The target was a GNAT family N-acetyltransferase from Pseudomonadota, and the sequence used may be only one domain of it. Enzymes of this family transfer an acyl group from acyl-coenzyme A to an amine.

Target sequence: MPSVRLATRDDIPELMRIRAAVRENRLVSRVIGAEEIRHEIEVSGRGWVVDAPTPAREDQPGKPTLGGFAIGNRDTGNIWALFVDPICEGCGIGRSLHDVMIGWLFDQGLTRLHLSTEAGTRAESFYRRAGWTETGRNAHGEIEFEMLRPAGR

The site lay near the start of the chain. It combined helical residues (Ile12, Pro13, Met16, Arg17, Arg19, Ala20, Arg23, Ala34 and Glu35) with the loop from Arg26 to Gly33. It therefore offered greasy patches, chiefly Met16, Leu27, Val28, Val31 and Ile32, set among several positively charged arginines.

The binder was a 68-residue minibinder.

Starting design: MSKEEAIEILEELGYKFDKYDKEKNIYGYQEGEKFVAILFRDTEGTFYHSVFKKENDKLKLESVEKLD

Predicted structure:
Amino acid sequence: MPSVRLATRDDIPELMRIRAAVRENRLVSRVIGAEEIRHEIEVSGRGWVVDAPTPAREDQPGKPTLGGFAIGNRDTGNIWALFVDPICEGCGIGRSLHDVMIGWLFDQGLTRLHLSTEAGTRAESFYRRAGWTETGRNAHGEIEFEMLRPAGR
Amino acid sequence: MSKEEAIEILEELGYKFDKYDKEKNIYGYQEGEKFVAILFRDTEGTFYHSVFKKENDKLKLESVEKLD
């Protein structure tokens, strides 16, 4: 099972690398900079990371050290990010990050979590299998999902 | 190519890229309708995030943020 730890600001270059890798060859709507990420992991929410499963080679500067990350917004219940480095897919990283993040968000007292994701993708399939409920589509055609706090939590 | 143009601009401003393969310094590339953003690590190991506006089929540097 992947070992999940809290993200810190020192992880931000790797978070930005992974996000760019996942979105390669797709137009993005806006710039996401380091300060916005810092705010999301230190002020408005919390972040989590999993180390890359392949050992780092000492003679390769700048090589990947993280395999995935998640960021959840405590104030709004939005899943701000859940990304797995494409070279690390299939190792349970996404599910481990997801489960830790949603558990923490519900423990903060949130009753509803939400996200939007591109239709027809592995991400859509992932959220459906993880128990998220589709609530509609946004103006960009993305699927809107929600998850309600389980009974007895 | 927008990535090549961006690297050229950054080098003109003094940022250091690998002599033989400048794309080794590029950690992330993102493109929107009106912008290009590049996460790069210079030859001394420093991470930067640069943002360019697209104007008349050319890039114009808007900002460079040092990470750390």
């Amino acid at each position: 099972m992947p070992s999940v730890r809290l993200a810190t600001r020192d992880d931000i270059p790797e978070l930005m690398r992974i996000r760019a890798a996942v979105r390669e060859n797709r137009l993005v709507s806006r710039v996401i900079g380091a300060e916005e990420i810092r705010h999301e992991i230190e002020v408005s929410g919390r972040g989590w990371v999993v180390d890359a499963p392949t050992p780092a080679r000492e003679d390769q500067p700048g090589k990947p050290t993280l395999g995935g990350f998640a960021i959840g917004n405590r104030d709004t219940g939005n899943i701000w990010a859940l990304f797995v480095d494409p070279i690390c897919e299939g190792c349970g990283i996404g599910r481990s990050l997801h489960d830790v993040m949603i558990g923490w968000l519900f423990d903060q007292g949130l009753t509803r979590l939400h996200l939007s994701t591109e239709a027809g993708t592995r991400a859509e399939s992932f959220y459906r299998r993880a128990g998220w409920t589709e609530t509609g589509r946004n103006a960009h055609g993305e699927i809107e999902f929600e998850m309600l706090r389980p009974a007895g939590r | 190519m927008s990535k090549e143009e961006a690297i050229e601009i950054l080098e003109e401003l003094g940022y250091k890229f690998d002599k033989y393969d400048k794309e080794k310094n590029i950690y992330g590339y993102q493109e929107g309708e009106k912008f290009v953003a590049i996460l790069f690590r210079d030859t001394e190991g420093t991470f930067y995030h640069s943002v360019f506006k697209k104007e008349n089929d050319k890039l114009k540097l808007e900002s460079v943020e040092k990470l750390d």

In the starting model, the binder's Phe35 packed against the target's Val28, Ser29, Arg30 and Val31. Around it, Leu39 covered Met16 and Arg17, His49 lay on Met16, Val51 met Val31, and Phe47 touched Pro13. Gln30 rested on Ala20, and Leu67 on Ala34. Glu31 packed on Leu27 and paired backbone to backbone with Val28, while Tyr27 packed on Arg17 and Gly62 and hydrogen-bonded to the backbone of Gly62.

Every structure and every ranking described here was computed; none was measured in the laboratory. Each mutant was compared with the working design, meaning the best-ranked sequence up to that point.

## Mutant 1: F35L

The change F35L, on the binder's second strand, ranked far lower than the starting design, which remained the working design. Phe35 had packed along the target loop from Val28 to Val31. With leucine there, the model no longer placed the binder with confidence, so no new contacts could be read. Leucine is also greasy but has no aromatic ring, and that loss probably mattered on this surface.

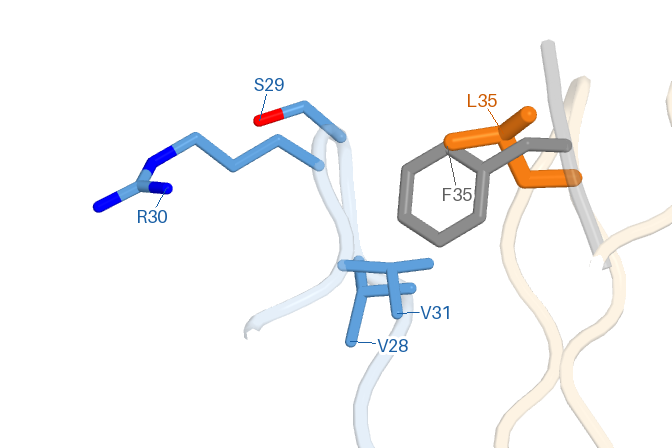
Close-up of F35L, with the old side chain in gray, the new one in orange and the target's Val28, Ser29, Arg30 and Val31 in blue. Dashes in these pictures mark polar contacts in a single prediction; the text goes by what most predictions agree on, which may be fewer bonds.

## Mutant 2: D57N

D57N, in a binder loop, was predicted to be tolerated, ranking about level with the working design, and it was not carried forward. Neither Asp57 nor Asn57 kept a steady contact with the target. The change removed a negative charge, but apparently at a place where the interface did not register it.

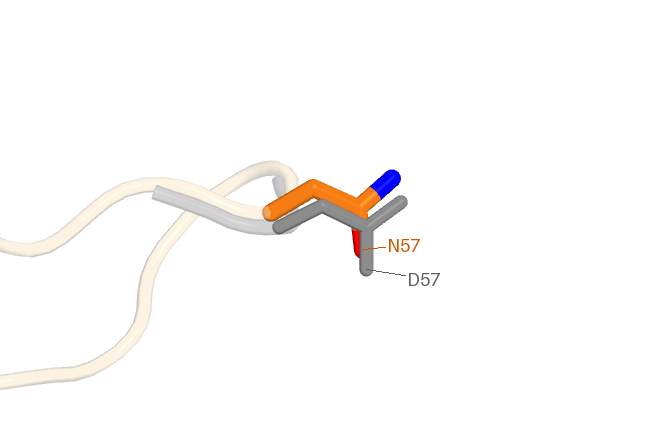
Close-up of D57N, where no target residue is close enough to be drawn.

## Mutant 3: F35Y

F35Y returned to the position of the first mutant, this time keeping the ring and adding a hydroxyl group. It was predicted to be severely damaging, and Phe35 was retained. The phenylalanine's packing on the target's Val28, Ser29, Arg30 and Val31 was not replaced by any arrangement the model could trust. The likely difficulty was the extra polar group, which had to fit where a purely greasy ring had been.

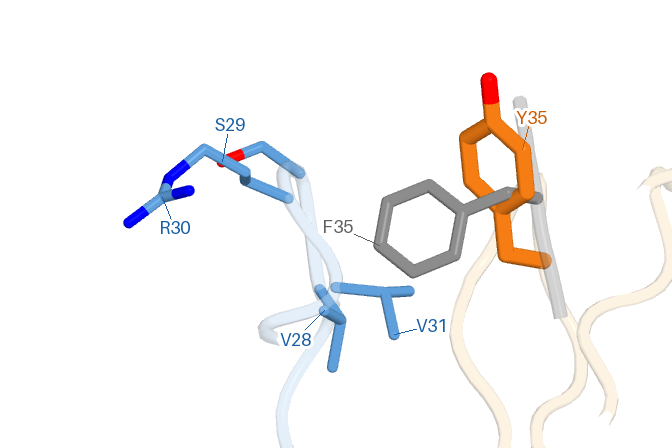
Close-up of F35Y beside the target's Val28, Ser29, Arg30 and Val31.

## Mutant 4: Q30E, F47W and L67F

Three changes were made together: Q30E on the first strand, F47W on the third and L67F in the loop near the end of the chain. The mutant ranked far higher and became the working design. Glu30 kept the contact with the target's Ala20, added Val28 and formed a salt bridge with Arg19. Trp47 stayed on Pro13, as Phe47 had. Phe67 extended the old contact with Ala34 to Ile12, Pro13 and Met16. A negative charge facing an arginine is a plausible source of gain, but the three changes were not separated, so none can claim the improvement.

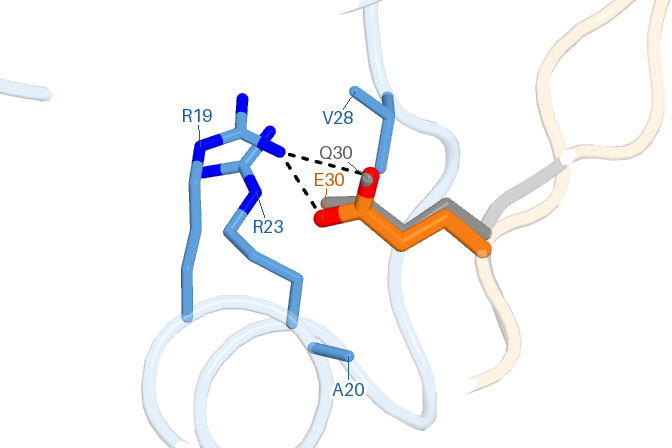
Close-up of Q30E beside the target's Arg19, Ala20, Arg23 and Val28.

## Mutant 5: F35N, R41I and E65D

This mutant combined F35N and R41I, both on the second strand, with E65D on the fourth. It ranked far lower, and the working design stood. Before the changes, Phe35 packed on the target's Val28 to Val31, Arg41 made only a slight touch on Pro61, and the side chain of Glu65 hydrogen-bonded to the backbone of Ala34 and Glu35. Afterwards, no reliable pose remained. Small, polar asparagine is a poor substitute for a greasy ring, though the share of each change is unresolved.

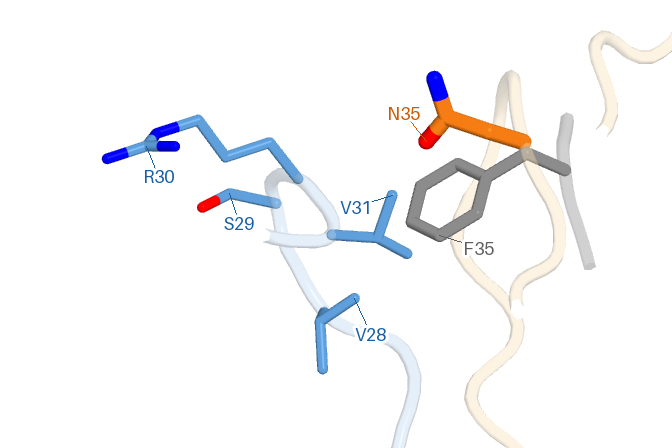
Close-up of F35N beside the target's Val28, Ser29, Arg30 and Val31.

## Mutant 6: Y27H

Y27H, on the first strand, was predicted to be tolerated, with a rank close to that of the working design, which kept its tyrosine. Tyr27 had packed on the target's Gly62. His27 reached Gly62 and Arg17 only lightly. Since the weaker contact carried no clear penalty, this edge of the interface probably contributed little.

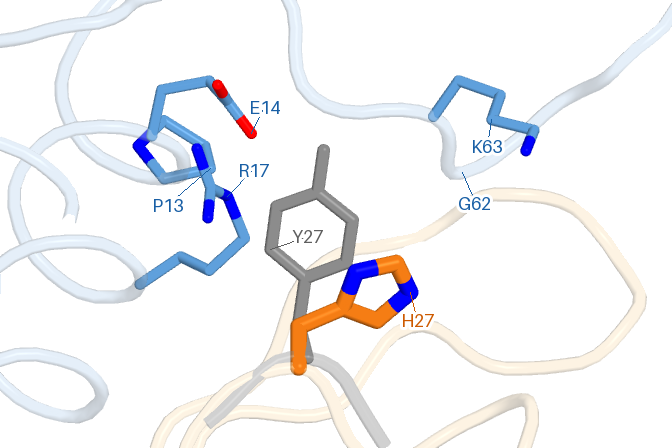
Close-up of Y27H beside the target's Pro13, Glu14, Arg17, Gly62 and Lys63.

## Mutant 7: Y29M

Y29M, also on the first strand, ranked higher, and Met29 was carried forward. Tyrosine and methionine alike made only glancing contact with the target's Ala20. The contacts therefore do not explain the predicted advantage.

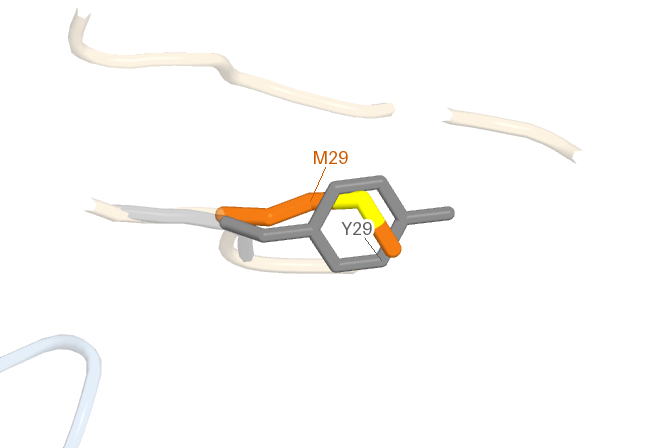
Close-up of Y29M, where no target residue is close enough to be drawn.

## Mutant 8: H49N

The change H49N, on the third strand, was predicted to be strongly damaging, so His49 stayed. The histidine had packed on the target's Met16. With asparagine, confidence in the bound pose disappeared. Asparagine is smaller and has no ring, which probably left it a poor partner for the methionine.

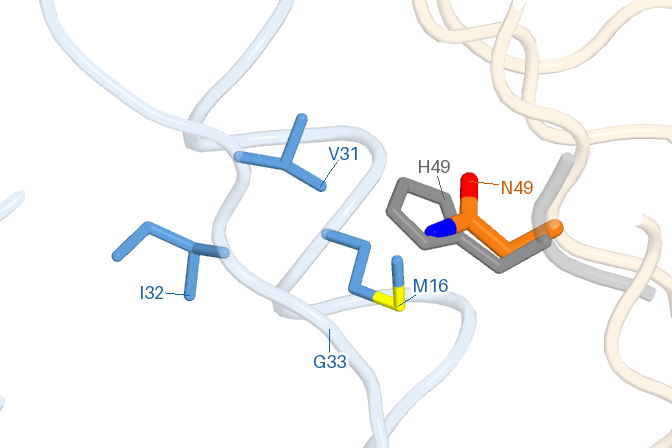
Close-up of H49N beside the target's Met16, Val31, Ile32 and Gly33.

## Mutant 9: H49W

H49W placed a larger aromatic side chain at the same position. It ranked about the same as the working design and was not adopted. Trp49 kept Met16 and also packed on the target's Val31, Ile32 and Gly33. Elsewhere, Glu30 gained a salt bridge with Arg23 but lost its packing on Val28, and Glu65 gained contact with Ala34. An aromatic ring evidently suited the position in the model, yet the wider contact brought no clear predicted gain.

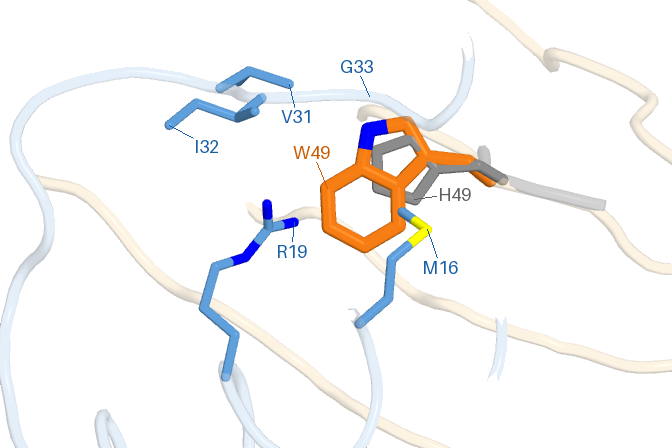
Close-up of H49W beside the target's Met16, Arg19, Val31, Ile32 and Gly33.

## Mutant 10: E30K

E30K reversed the charge at binder position 30. The mutant ranked far lower, and Glu30 was kept. That glutamate had formed a salt bridge with the target's Arg19 while packing on Arg19, Ala20 and Val28. The lysine variant yielded no dependable pose. Lysine would bring a positive charge towards a region already rich in arginine, so repulsion is the likely reason.

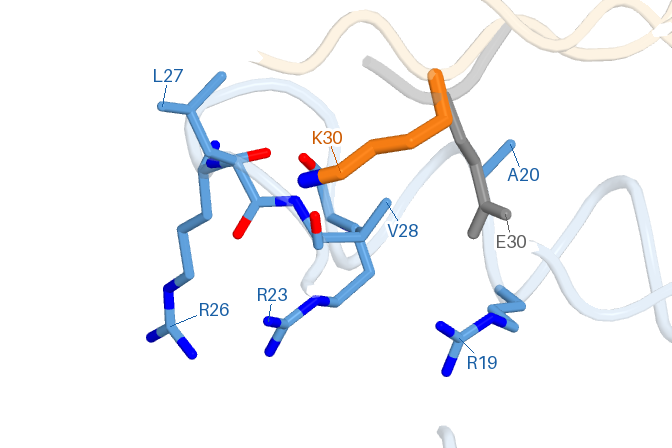
Close-up of E30K, laid onto the earlier design's pose, beside the target's Arg19, Ala20, Arg23, Arg26, Leu27 and Val28.

## Mutant 11: G28T, F35W and R41I

Here G28T, on the first strand, was joined by F35W and R41I on the second. The combination was predicted to be severely damaging and was not carried forward. Several contacts nevertheless grew: Thr28 packed on the target's Arg17 and Ala20, Ile41 on Pro61, and the binder's Tyr27 on Pro13. Trp35 kept Val28, Arg30 and Val31 but not Ser29. In exchange, Glu31 lost its packing on Leu27, Leu39 its packing on Arg17, and Phe67 its packing on Met16. The added bulk may have disturbed these neighbors, but the changes cannot be told apart.

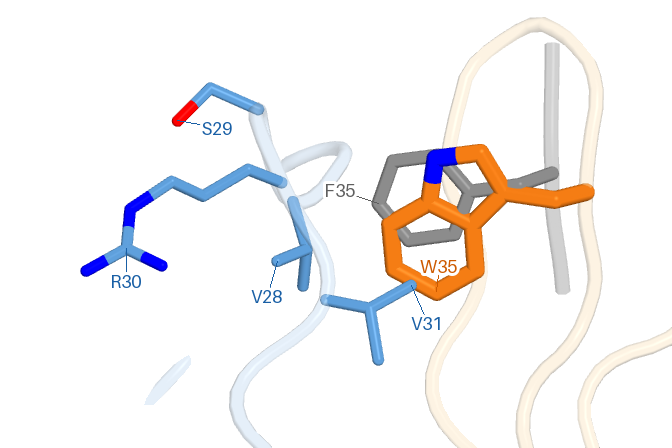
Close-up of F35W beside the target's Val28, Ser29, Arg30 and Val31.

## Mutant 12: G28W

G28W tested position 28 alone, replacing the smallest residue with the largest. It ranked far lower, leaving Gly28 in the working design. The glycine had only brushed the target's Ala20, whereas Trp28 packed on Arg17, Ala20 and Ala21. Tyr27 also gained contacts with Pro13, Glu14 and Arg17. Against this, Glu30 lost its salt bridge with Arg19, and Glu31 lost both its packing on Leu27 and its backbone pairing with Val28. The bulky side chain probably displaced these neighboring contacts.

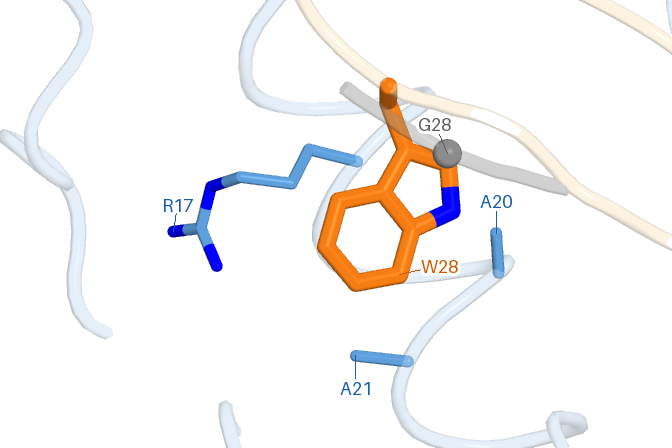
Close-up of G28W beside the target's Arg17, Ala20 and Ala21.

## Mutant 13: F67I

F67I, in the loop near the chain's end, ranked higher, and Ile67 entered the working design. Phe67 had packed on the target's Ile12, Pro13, Met16 and Ala34; isoleucine kept all but Ile12. Both side chains are greasy and suit these neighbors, but the contact list does not show why the smaller one was preferred.

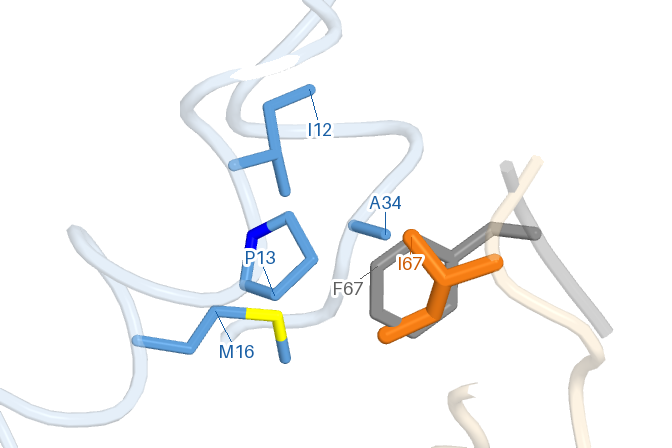
Close-up of F67I beside the target's Ile12, Pro13, Met16 and Ala34.

## Mutant 14: E30K, E31A and E65A

Three glutamates were replaced at once, through E30K, E31A and E65A. The mutant was predicted to be highly damaging, and all three glutamates were retained. Glu30 had held its salt bridge with the target's Arg19, Glu31 had packed on Leu27 and paired through its backbone with Val28, and the side chain of Glu65 had hydrogen-bonded to the backbone of Glu35. No trustworthy pose survived. E30K had already been damaging by itself, so charge repulsion could account for the result, and the effects of E31A and E65A remain unknown.

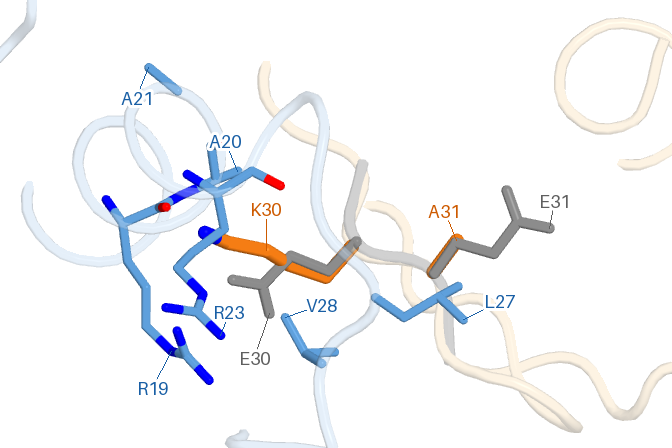
Close-up of E30K and E31A, laid onto the earlier design's pose, beside the target's Arg19, Ala20, Ala21, Arg23, Leu27 and Val28.

## Mutant 15: H49V

H49V substituted a compact, greasy side chain for His49. It ranked far lower, and the histidine remained. The earlier packing on the target's Met16 gave way to an uncertain pose. Valine is greasy but not aromatic, which again suggests that the ring mattered more than greasiness alone.

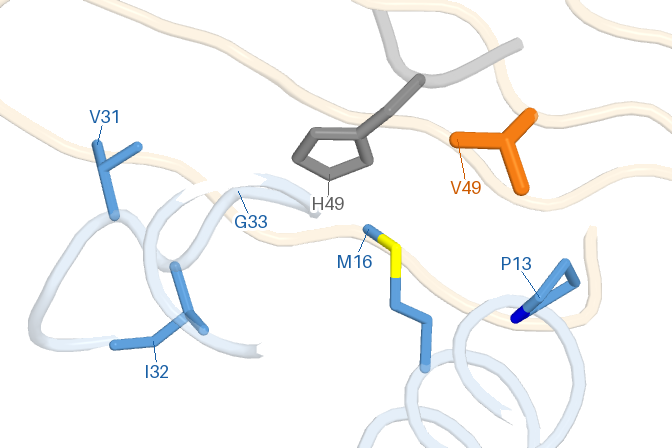
Close-up of H49V beside the target's Pro13, Met16, Val31, Ile32 and Gly33.

## Mutant 16: G28P, E33K and I67W

This mutant carried G28P on the first strand, E33K in the loop that follows it, and I67W near the chain's end. It was predicted to be severely damaging, and none of the changes was kept. Gly28 had lightly touched the target's Ala20, Glu33 had done the same with Leu27 and Val28, and Ile67 had packed on Pro13, Met16 and Ala34. The new model was too uncertain to show what replaced them. Proline can disrupt strand pairing, a possible cause, but the combination does not isolate it.

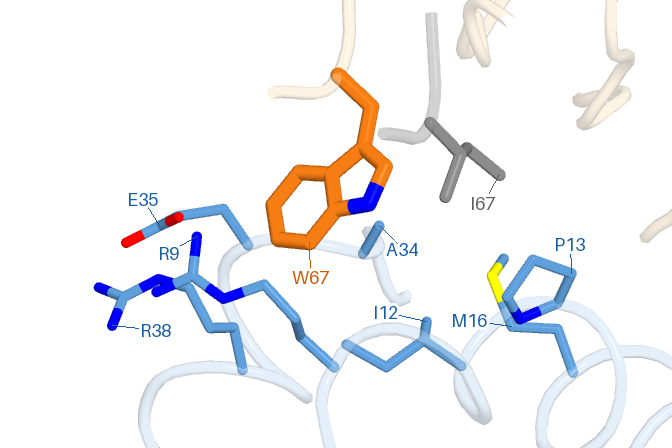
Close-up of I67W beside the target's Arg9, Ile12, Pro13, Met16, Ala34, Glu35 and Arg38.

## Mutant 17: E33K

E33K was next made alone. It was predicted to be tolerated, ranking about level with the working design, which kept Glu33. The glutamate had made slight contact with the target's Leu27 and Val28, and Lys33 still grazed Val28. Even a reversed charge had little predicted effect here, probably because the side chain was only marginally involved.

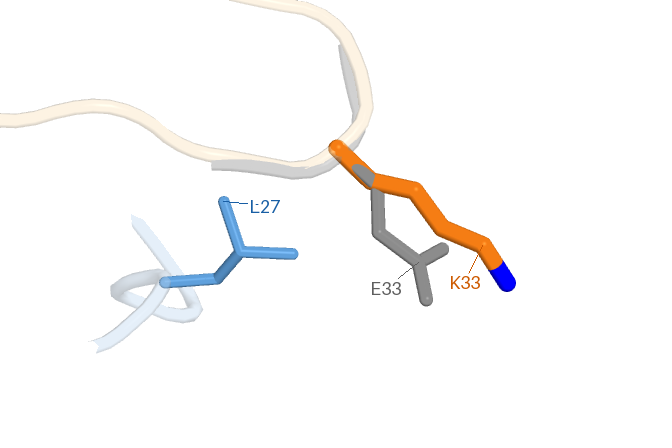
Close-up of E33K beside the target's Leu27.

## Mutant 18: E31D, G32S and E33F

Three adjacent residues were altered through E31D, G32S and E33F. The mutant ranked far lower, and the working design was unchanged. Glu31 had packed on the target's Leu27 and paired through its backbone with Val28, while Gly32 and Glu33 had touched both residues lightly. None of the replacements held a steady contact, and Phe35 also lost its packing on Val28. New contacts from Leu39 to Pro13 and from Glu65 to Ala34 did not compensate. Losing the strand's hold on the loop probably hurt, although no single change can be blamed.

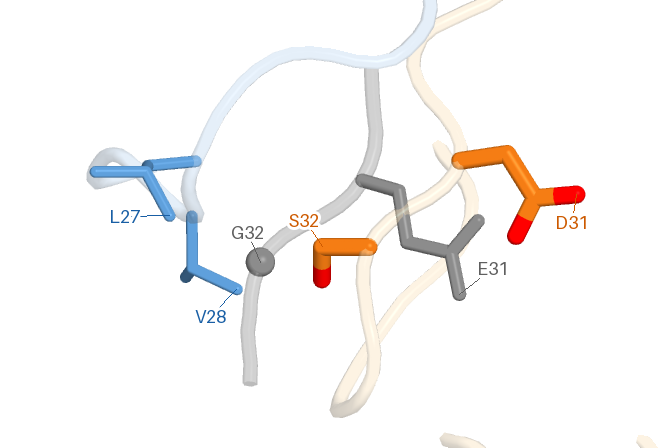
Close-up of E31D and G32S beside the target's Leu27 and Val28.

## The final design

The best-ranked design was the one reached with F67I. It differed from the start by Y29M, Q30E, F47W and L67I, and it ranked far higher than the starting design, with a confidently predicted interface.

Final design: MSKEEAIEILEELGYKFDKYDKEKNIYGMEEGEKFVAILFRDTEGTWYHSVFKKENDKLKLESVEKID

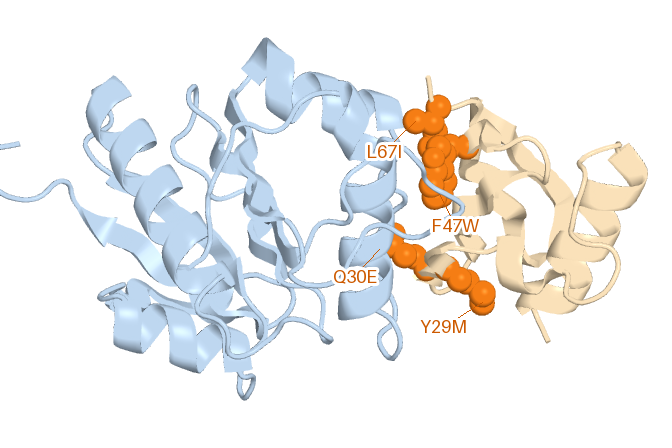
The whole final complex, with the target in pale blue, the binder in pale orange and the side chains that differ from the start as orange spheres.

## What this target wants from a binder

The predictions favored a greasy aromatic anchor against the target's loop from Val28 to Val31. Phenylalanine at binder position 35 filled that role; leucine and tyrosine each failed alone, and asparagine and tryptophan failed within combinations. Position 49, facing Met16, called for an aromatic ring: histidine and tryptophan ranked alike, whereas asparagine and valine were damaging.

Position 30 favored a negative charge near Arg19, and lysine there should be avoided. Position 28 was best left as glycine, since tryptophan alone was damaging and threonine and proline appeared only in failed combinations. Position 67 suited a greasy side chain against Pro13, Met16 and Ala34, with isoleucine preferred to phenylalanine.

Other lessons are less certain. Glu31 and Glu65 made apparently useful contacts with the loop and with the backbone near Glu35, but they were changed only in combinations. Trp47 came with a large gain that it shared with two other changes. Leu39 and Val51 packed on the target and were never varied. Methionine was favored at position 29 for reasons the contacts do not reveal. Positions 27, 33 and 57 tolerated the single changes tried, which makes them reasonable places to adjust other properties of the binder.

Contact alone was a poor guide: Trp28 touched more of the target and still ranked far lower. The predictions favored side chains that matched the local chemistry without disturbing the contacts beside them.